The target is an OmpA-like domain-containing protein from bacteria, and the binder is a nanobody.

Target sequence: MKKILRGMVLGVLAIFSMAFKPVHFSSDSFVLEENQTEILNENIVWLKDNPGSVIILEGHCDEWGKDSYNMELGDRRAREIKAYLIEKGINPERIIMVVSFGEKMPLDQRHNTQAWAVNRRVEFVLR

Starting nanobody, numbered sequentially along the chain: QVQLVETGGGLVQPGGSLRLSCAASGFTISDYLSGWARQVPGKGLEWVSYINTDGSTYYQDSVKGRFTISRDNAKSTVYLQMNSLKPEDTAVYYCATAERVRGSGYYKWSWGQGTQVTVSS

This is the structural model for those sequences.
Amino acid sequence: MKKILRGMVLGVLAIFSMAFKPVHFSSDSFVLEENQTEILNENIVWLKDNPGSVIILEGHCDEWGKDSYNMELGDRRAREIKAYLIEKGINPERIIMVVSFGEKMPLDQRHNTQAWAVNRRVEFVLR
Amino acid sequence: QVQLVETGGGLVQPGGSLRLSCAASGFTISDYLSGWARQVPGKGLEWVSYINTDGSTYYQDSVKGRFTISRDNAKSTVYLQMNSLKPEDTAVYYCATAERVRGSGYYKWSWGQGTQVTVSS
């Protein structure tokens, strides 16, 4: 079992890929579904176990829709996650930015249903 | 490798203007989200503005209409034009970029050392 390293990120190391799990969304939705709250709660445990850390929340969409719409949807998804974190006791100062990439930074670049589901996500990124 | 250097801070009177610059080396600035965060004395970091890879811009509500972010790709430089400055804008301003990690969908954030902006009579 690989131990997650605190807060220091080198650009080619696996450290950032092990700290947090992405939270996924349904098509055209910013609603946090029940099965995703379990994942989000795991990320919250990590944040509480690492109280000196700060994060960025990145909103992402699949390729469907106009770029401007997906920029707004990504932003809304990330803000919904931020609201949830604060409700669960994470100090707002630990979330230094909420950013949206819209559809421009797909995790999976294929053009199929599986890739689109993977791309509809919010990423937690250590600073 | 990646290096960000902020310049343009200083002391200015309320209502004045400053232009911050963030010179980037070791990467192509247009391939990354770039932006500015600030740390107000005695408080944590807060977001100010960013410019995405497609050129779209975003601003914190408290600076919207007063601050303008821009990017000069030829100079690998991100700018923050700050107009109508208020005492509450006093902070250390940090430039930041989000670089896509090669071969993955994840991003690494890089930060500059900061430049002081003081708005005071």
């Amino acid at each position: 079992m690989k131990k997650i390293l605190r807060g220091m990120v080198l650009g080619v190391l696996a450290i950032f890929s092990m700290a947090f799990k992405p939270v996924h969304f349904s098509s055209d939705s910013f609603v946090l579904e029940e099965n995703q709250t379990e994942i989000l709660n795991e990320n919250i445990v990590w944040l509480k176990d690492n109280p000196g850390s700060v994060i960025i929340l990145e909103g992402h969409c699949d390729e469907w829709g106009k770029d401007s719409y997906n920029m707004e949807l990504g932003d809304r998804r990330a803000r919904e996650i931020k609201a949830y974190l604060i409700e669960k006791g994470i100090n707002p100062e630990r979330i230094i930015m909420v950013v949206s990439f819209g559809e421009k930074m797909p995790l999976d670049q294929r053009h199929n249903t599986q890739a689109w589901a993977v791309n509809r996500r919010v990423e937690f990124v250590l600073r | 490798q990646v290096q960000l250097v902020e310049t343009g801070g200083g002391l200015v009177q309320p209502g004045g203007s400053l232009r911050l610059s963030c010179a980037a080396s070791g990467f192509t600035i247009s391939d990354y989200l770039s932006g500015w965060a600030r740390q107000v004395p005695g408080k944590g970091l807060e977001w100010v503005s960013y410019i995405n890879t497609d050129g779209s811009t975003y601003y914190q509500d408290s600076v919207k209409g007063r601050f303008t972010i821009s990017r000069d790709n030829a100079k690998s430089t991100v700018y923050l034009q700050m107009n109508s400055l208020k005492p509450e804008d006093t902070a250390v301003y940090y430039c930041a970029t989000a670089e896509r990690v090669r071969g993955s969908g994840y991003y690494k954030w890089s930060w500059g050392q900061g430049t002081q902006v003081t708005v005071s009579s």

All the structures and binding effects here come from computation, not measurement.

Round one is K108F+W109Y, in the binder's CDR3. We cannot say what Lys108 and Trp109 touch, because the starting design has no reliable pose. The predicted effect is unfavorable for binding. The variant has no reliable pose either, so no contacts explain the result, and the start remains our template, the best design so far.

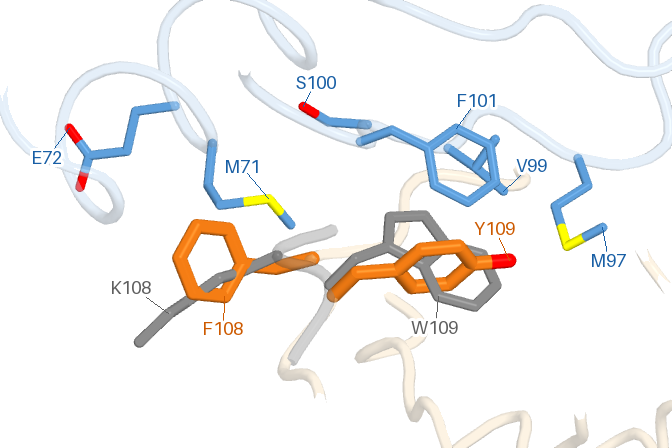
K108F+W109Y near target Met71, Val99 and Phe101, with the old binder laid onto the new pose, old side chains gray, new ones orange and target residues blue. These views use one predicted model apiece and draw its polar contacts as dashes; only those that persist from model to model count as bonds in the text.

Round two, Y50R+K108D, puts a positive charge in CDR2 and reverses one in CDR3, at positions with no known contacts. The change decreases the binder's predicted affinity. Its placement is still uncertain, and we keep the template.

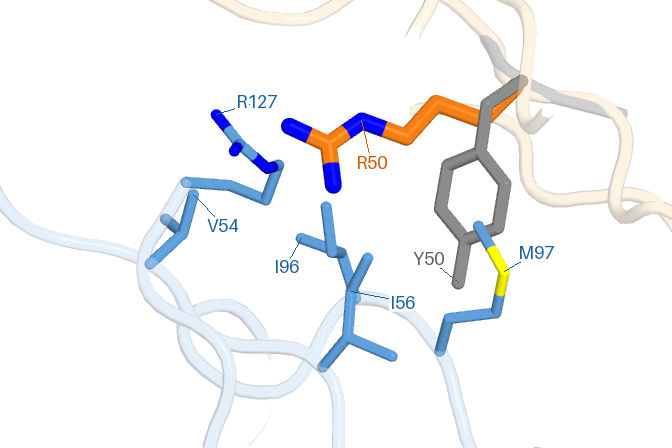
Y50R near target Ile56, Met97 and Arg127, with the old binder laid onto the new pose.

Next comes R100Y+W109M, replacing CDR3 residues whose partners are also unknown. Carrying these mutations, the nanobody is probably a weaker binder than the template. No dependable pose emerges to tell us why, and both are dropped.

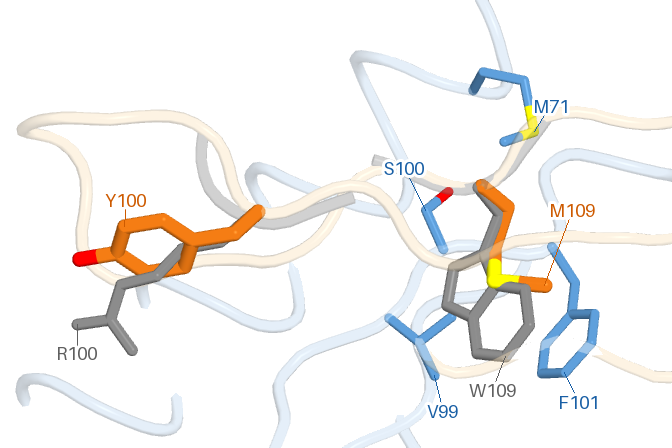
R100Y+W109M near target Met71, Val99 and Phe101, with the old binder laid onto the new pose.

Round four, Y50L+K108A, trims the binder's Tyr50 and Lys108, still without assigned contacts, to smaller nonpolar residues. The computed effect is unfavorable. The model cannot place this variant with confidence, so the template stands.

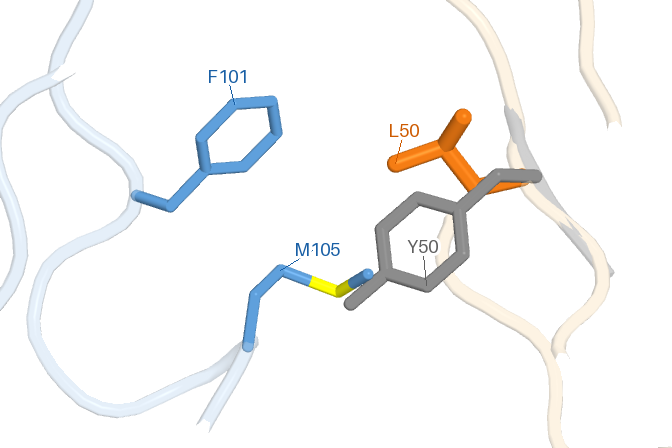
Y50L near target Phe101 and Met105, with the old binder laid onto the new pose.

In round five, D54L+Y107W makes CDR2 and CDR3 more hydrophobic, again where we know of no partners. Predicted affinity falls. The extra nonpolar surface brings no settled pose, and neither mutation is kept.

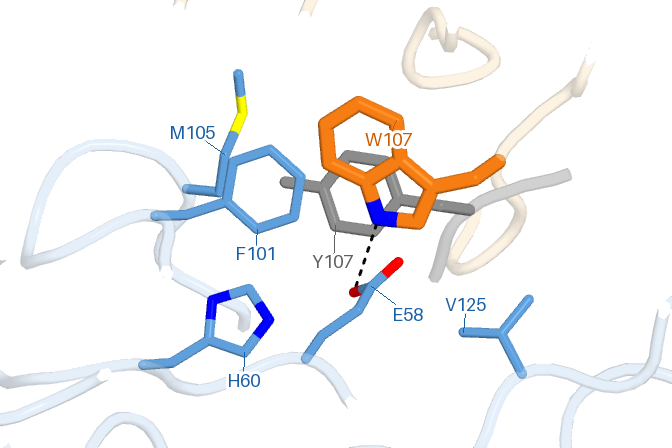
Y107W with target Glu58, His60, Phe101, Met105 and Val125.

Round six is N52F+S104N. Neither Asn52 in CDR2 nor Ser104 in CDR3 has an established contact. With this pair, the nanobody is expected to bind more strongly, and it becomes the template.

Now we have a pose to read. The binder's Phe52 rests against target Met71, Phe101 and Lys104, while its Asn104 only grazes target Leu107. A phenyl ring suits methionine, another ring and the hydrocarbon stem of lysine, so Phe52 plausibly anchors the binder, although this round does not separate the two mutations.

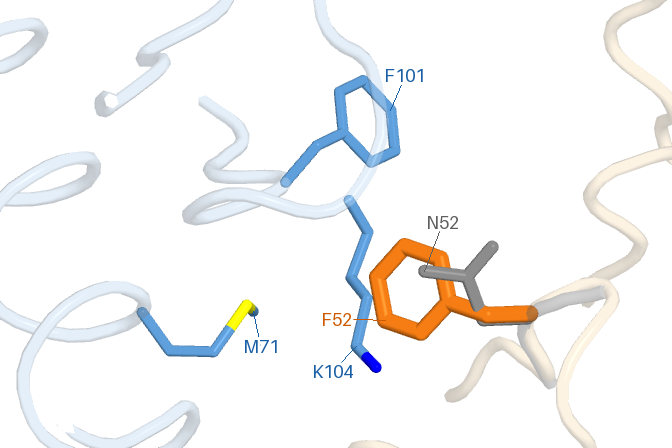
N52F with target Met71, Phe101 and Lys104, the old binder laid onto the new pose.

Round seven is R100L alone. The binder's Arg100 hydrogen-bonds to the target backbone at Pro106 and Leu107. The predicted effect is favorable, and we carry the mutation forward.

Leu100 merely brushes target Pro106, Leu107 and Gln109, but the pose shifts and the binder's Trp109 gains packing on target Met105. The benefit may therefore be indirect: giving up those hydrogen bonds could let the binder settle better elsewhere.

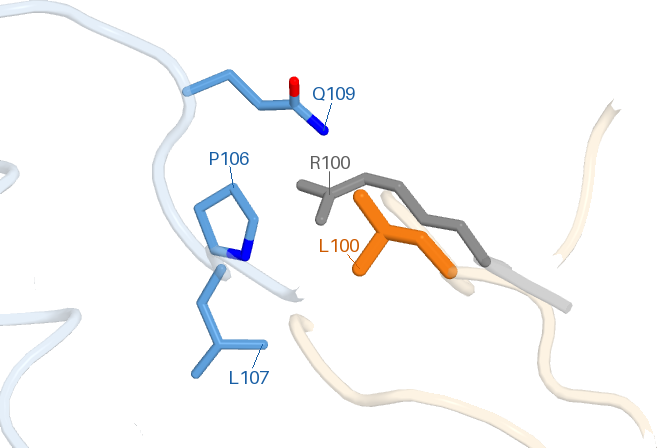
R100L with target Pro106, Leu107 and Gln109.

Round eight is Y50K+R102S. The binder's Tyr50 lies against target Met71, Val99 and Phe101 and hydrogen-bonds to the backbone of target Ser100; its Arg102 hardly reaches target Gln109. The change sharply decreases predicted affinity.

The pose is no longer reliable, and we keep the template. Lysine may be a poor match for this nonpolar patch, with the target's own Lys104 in the neighborhood, but R102S could share the blame.

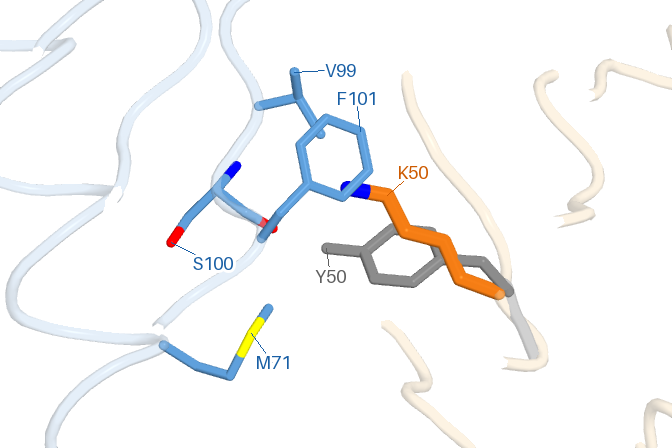
Y50K with target Met71, Val99, Ser100 and Phe101, the variant laid onto the earlier design's pose.

Then we have F52N+W109R. The binder's Phe52 sits on target Phe101 and Lys104, and its Trp109 covers target Phe101 and Met105 while hydrogen-bonding to Glu58. Carrying both mutations, the nanobody is probably a far weaker binder.

It loses its defined pose and is discarded. Both rings on target Phe101 have given way to polar side chains, which likely removes much of the hydrophobic support, though we cannot apportion the loss.

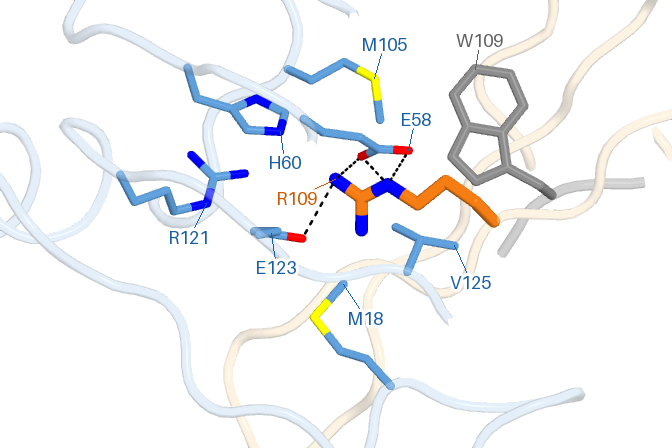
W109R with target Glu58, His60, Met105, Arg121, Glu123 and Val125.

Round ten is L33F+Y107I. In CDR1, Leu33 contacts target Phe101 and Met105. The binder's Tyr107 lies along target Met105, Pro106 and Leu107, with a hydrogen bond to the Pro106 backbone. The modelled effect on binding is unfavorable, so the template stays.

Phe33 keeps the same partners, but Ile107 ends up against target Glu58, whose charge it cannot complement. The pose shifts, taking the binder's Trp47 and Tyr50 off target Phe101 and its Trp109 off Met105. That lost packing is a likely cost.

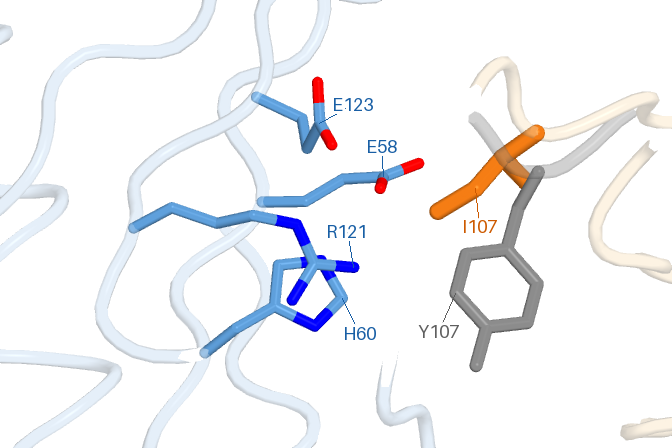
Y107I with target Glu58, His60, Arg121 and Glu123, the old binder laid onto the new pose.

Round eleven, Y58D, changes a CDR2 tyrosine that leans on Met71 in a target helix. This mutation lowers predicted affinity and is dropped.

Asp58 scarcely reaches the methionine, and new contacts from the binder's Leu45 and Trp111 to target Arg127 do not compensate. A short, charged side chain is presumably a poor substitute for a ring on this nonpolar spot.

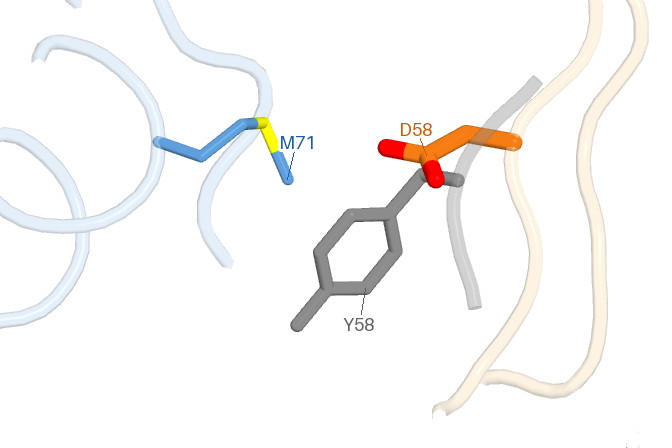
Y58D with target Met71.

Round twelve is S34M+A98R. The binder's Ser34 has no consistent target contact, and its Ala98 just skims target Met105. The variant is expected to bind more strongly than the template, and replaces it.

Met34 also lacks a steady partner. Arg98, however, packs against target Met105 and Glu58 and forms a salt bridge with that glutamate, despite the like charge of target Arg121 nearby. As the pose shifts, the binder's Phe52 gains target Met105, Tyr106 gains Ala19, and Tyr107 trades Met105 and its Pro106 hydrogen bond for Glu123; binder Trp47 leaves target Phe101. The salt bridge is an attractive explanation, but Met34 might contribute from within the nanobody.

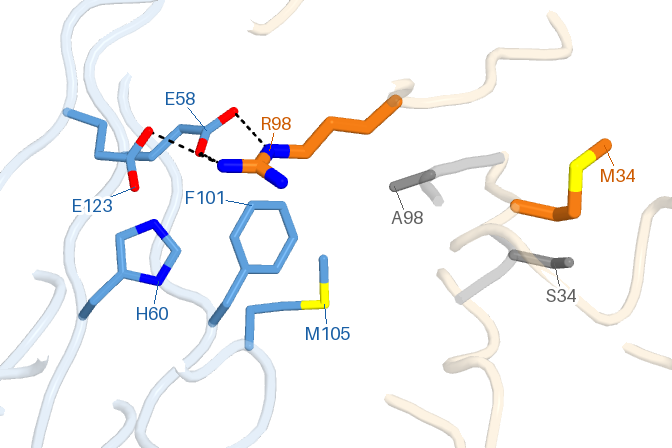
S34M+A98R with target Glu58, His60, Phe101, Met105 and Glu123.

Now consider D54T+S56R. Both CDR2 residues hold target Lys104, Asp54 through a salt bridge and Ser56 through a hydrogen bond. The predicted effect is unfavorable, and the template is unchanged.

Thr54 makes no lasting contact. Arg56 finds a salt bridge with target Asp67, but brings its positive charge close to Lys104. The binder's Leu33 also loses target Met105, and its Tyr107 loses Leu107. One new ion pair apparently cannot repay the lysine's lost partners.

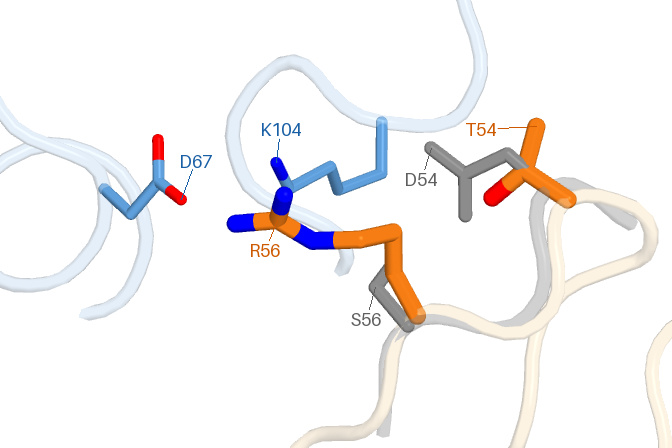
D54T+S56R with target Asp67 and Lys104.

Round fourteen is F52D+Y58M. The binder's Phe52 now spans target Phe101, Lys104 and Met105, and its Tyr58 rests on Met71. The change decreases computed affinity, and we discard it.

Met58 still packs on the target methionine, but Asp52 has only glancing contact with Lys104 and Met105. The binder's Asp54 and Ser56 release the lysine, and its Leu33 loses Met105. This suggests the ring at 52 supports its neighbors' contacts, though Y58M may also matter.

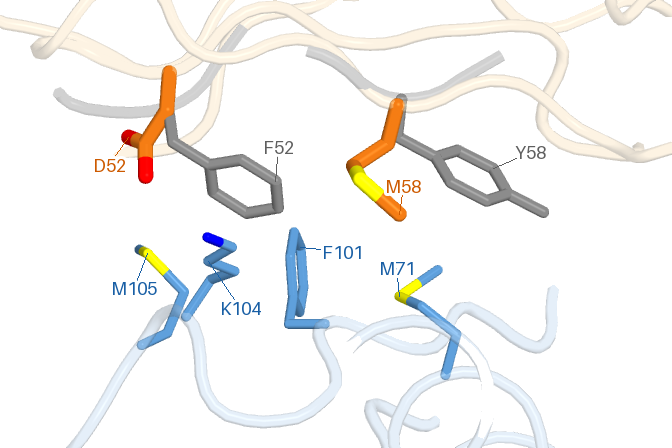
F52D+Y58M with target Met71, Phe101, Lys104 and Met105.

Round fifteen is Y107R+W109Y. The binder's Tyr107 touches target Leu107, Glu123 and Val125. Its Trp109 packs against target Ile56, Phe101 and Val125 and hydrogen-bonds to Glu58. With these mutations, the nanobody is probably a stronger binder, and it becomes the template.

Arg107 forms a salt bridge with target Glu123 and stays on Val125. Tyr109 keeps Ile56, Val125 and the Glu58 hydrogen bond. Both now make backbone-to-backbone hydrogen bonds with target Leu126, while binder Tyr106 leaves Ala19. Charge pairing and a closer fit along the target strand plausibly work together. W109Y was also in round one's unfavorable pair, so context seems to matter.

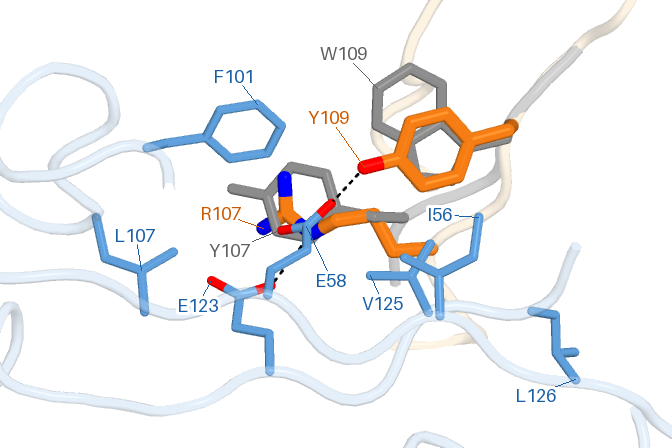
Y107R+W109Y with target Ile56, Glu58, Glu123, Val125 and Leu126.

Round sixteen is Y32R+Y50D. The binder's Tyr32 has no stable target contact, while its Tyr50 still covers target Met71, Val99 and Phe101 and hydrogen-bonds to the Ser100 backbone. The predicted effect is favorable, and we keep both.

Arg32 finds no steady partner, and Asp50 only brushes target Phe101. The binder's Trp47 regains that ring and Arg107 adds packing on target Glu123, while binder Trp111 loses Met97. The contacts do not fully explain the gain. Perhaps the smaller residue makes room for Trp47; evidently Tyr50 is dispensable here, although the variants carrying arginine, leucine or lysine there fared worse.

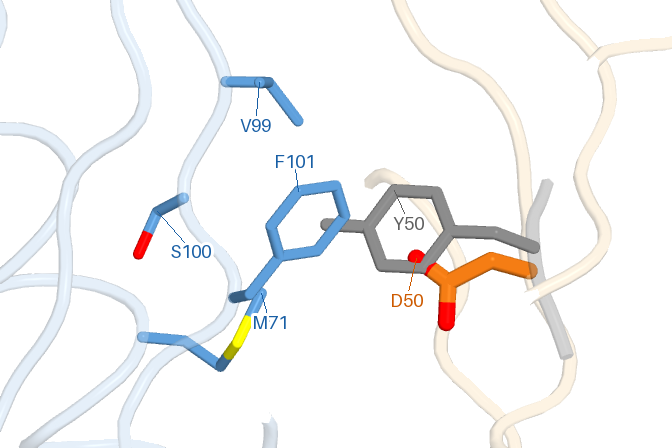
Y50D with target Met71, Val99, Ser100 and Phe101.

That gives us the best design overall, carrying Y32R+S34M+Y50D+N52F+A98R+R100L+S104N+Y107R+W109Y. It is predicted to bind far better than the start, with a confidently modelled interface.

Its sequence is: QVQLVETGGGLVQPGGSLRLSCAASGFTISDRLMGWARQVPGKGLEWVSDIFTDGSTYYQDSVKGRFTISRDNAKSTVYLQMNSLKPEDTAVYYCATRELVRGNGYRKYSWGQGTQVTVSS

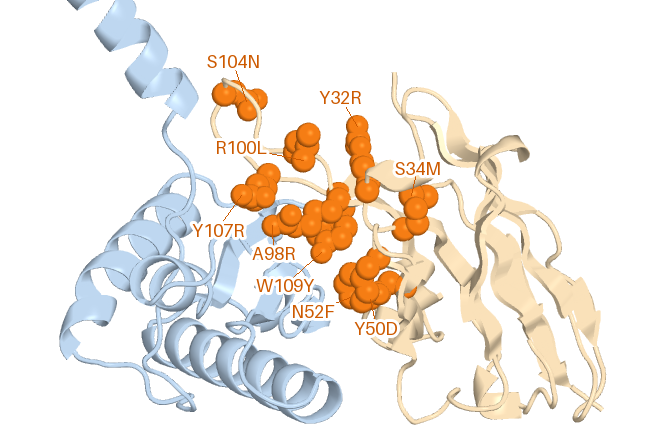
The whole final complex, with the target pale blue, the binder pale orange and side chains that differ from the start as orange spheres.

So what does this target want? The predictions favor hydrophobic cover for its Phe101 and Met105, supplied by the binder's Leu33 and an aromatic ring at 52. Framework Trp47 extends that cover over target Met97, Val99 and Phe101, flanked by Leu45 on Met97, while binder Tyr58 covers target Met71. Beside this patch, target Lys104 is well served by an acid at binder position 54 and a small hydrogen-bonding residue at 56.

Along the target's strands, the predictions favor arginines at binder positions 98 and 107, facing Glu58 and Glu123. Position 109 suits a ring that can also hydrogen-bond, packing on target Ile56 and Val125 while reaching Glu58. The CDR3 backbone pairs with target Leu126, and binder Tyr106 engages target Trp46.

They argue against small polar residues at binder position 52, aspartate at 58, and positive charge at 50, 56 or 109. Most of those lessons come from paired mutations, so they are firmer for the combinations than for any single residue.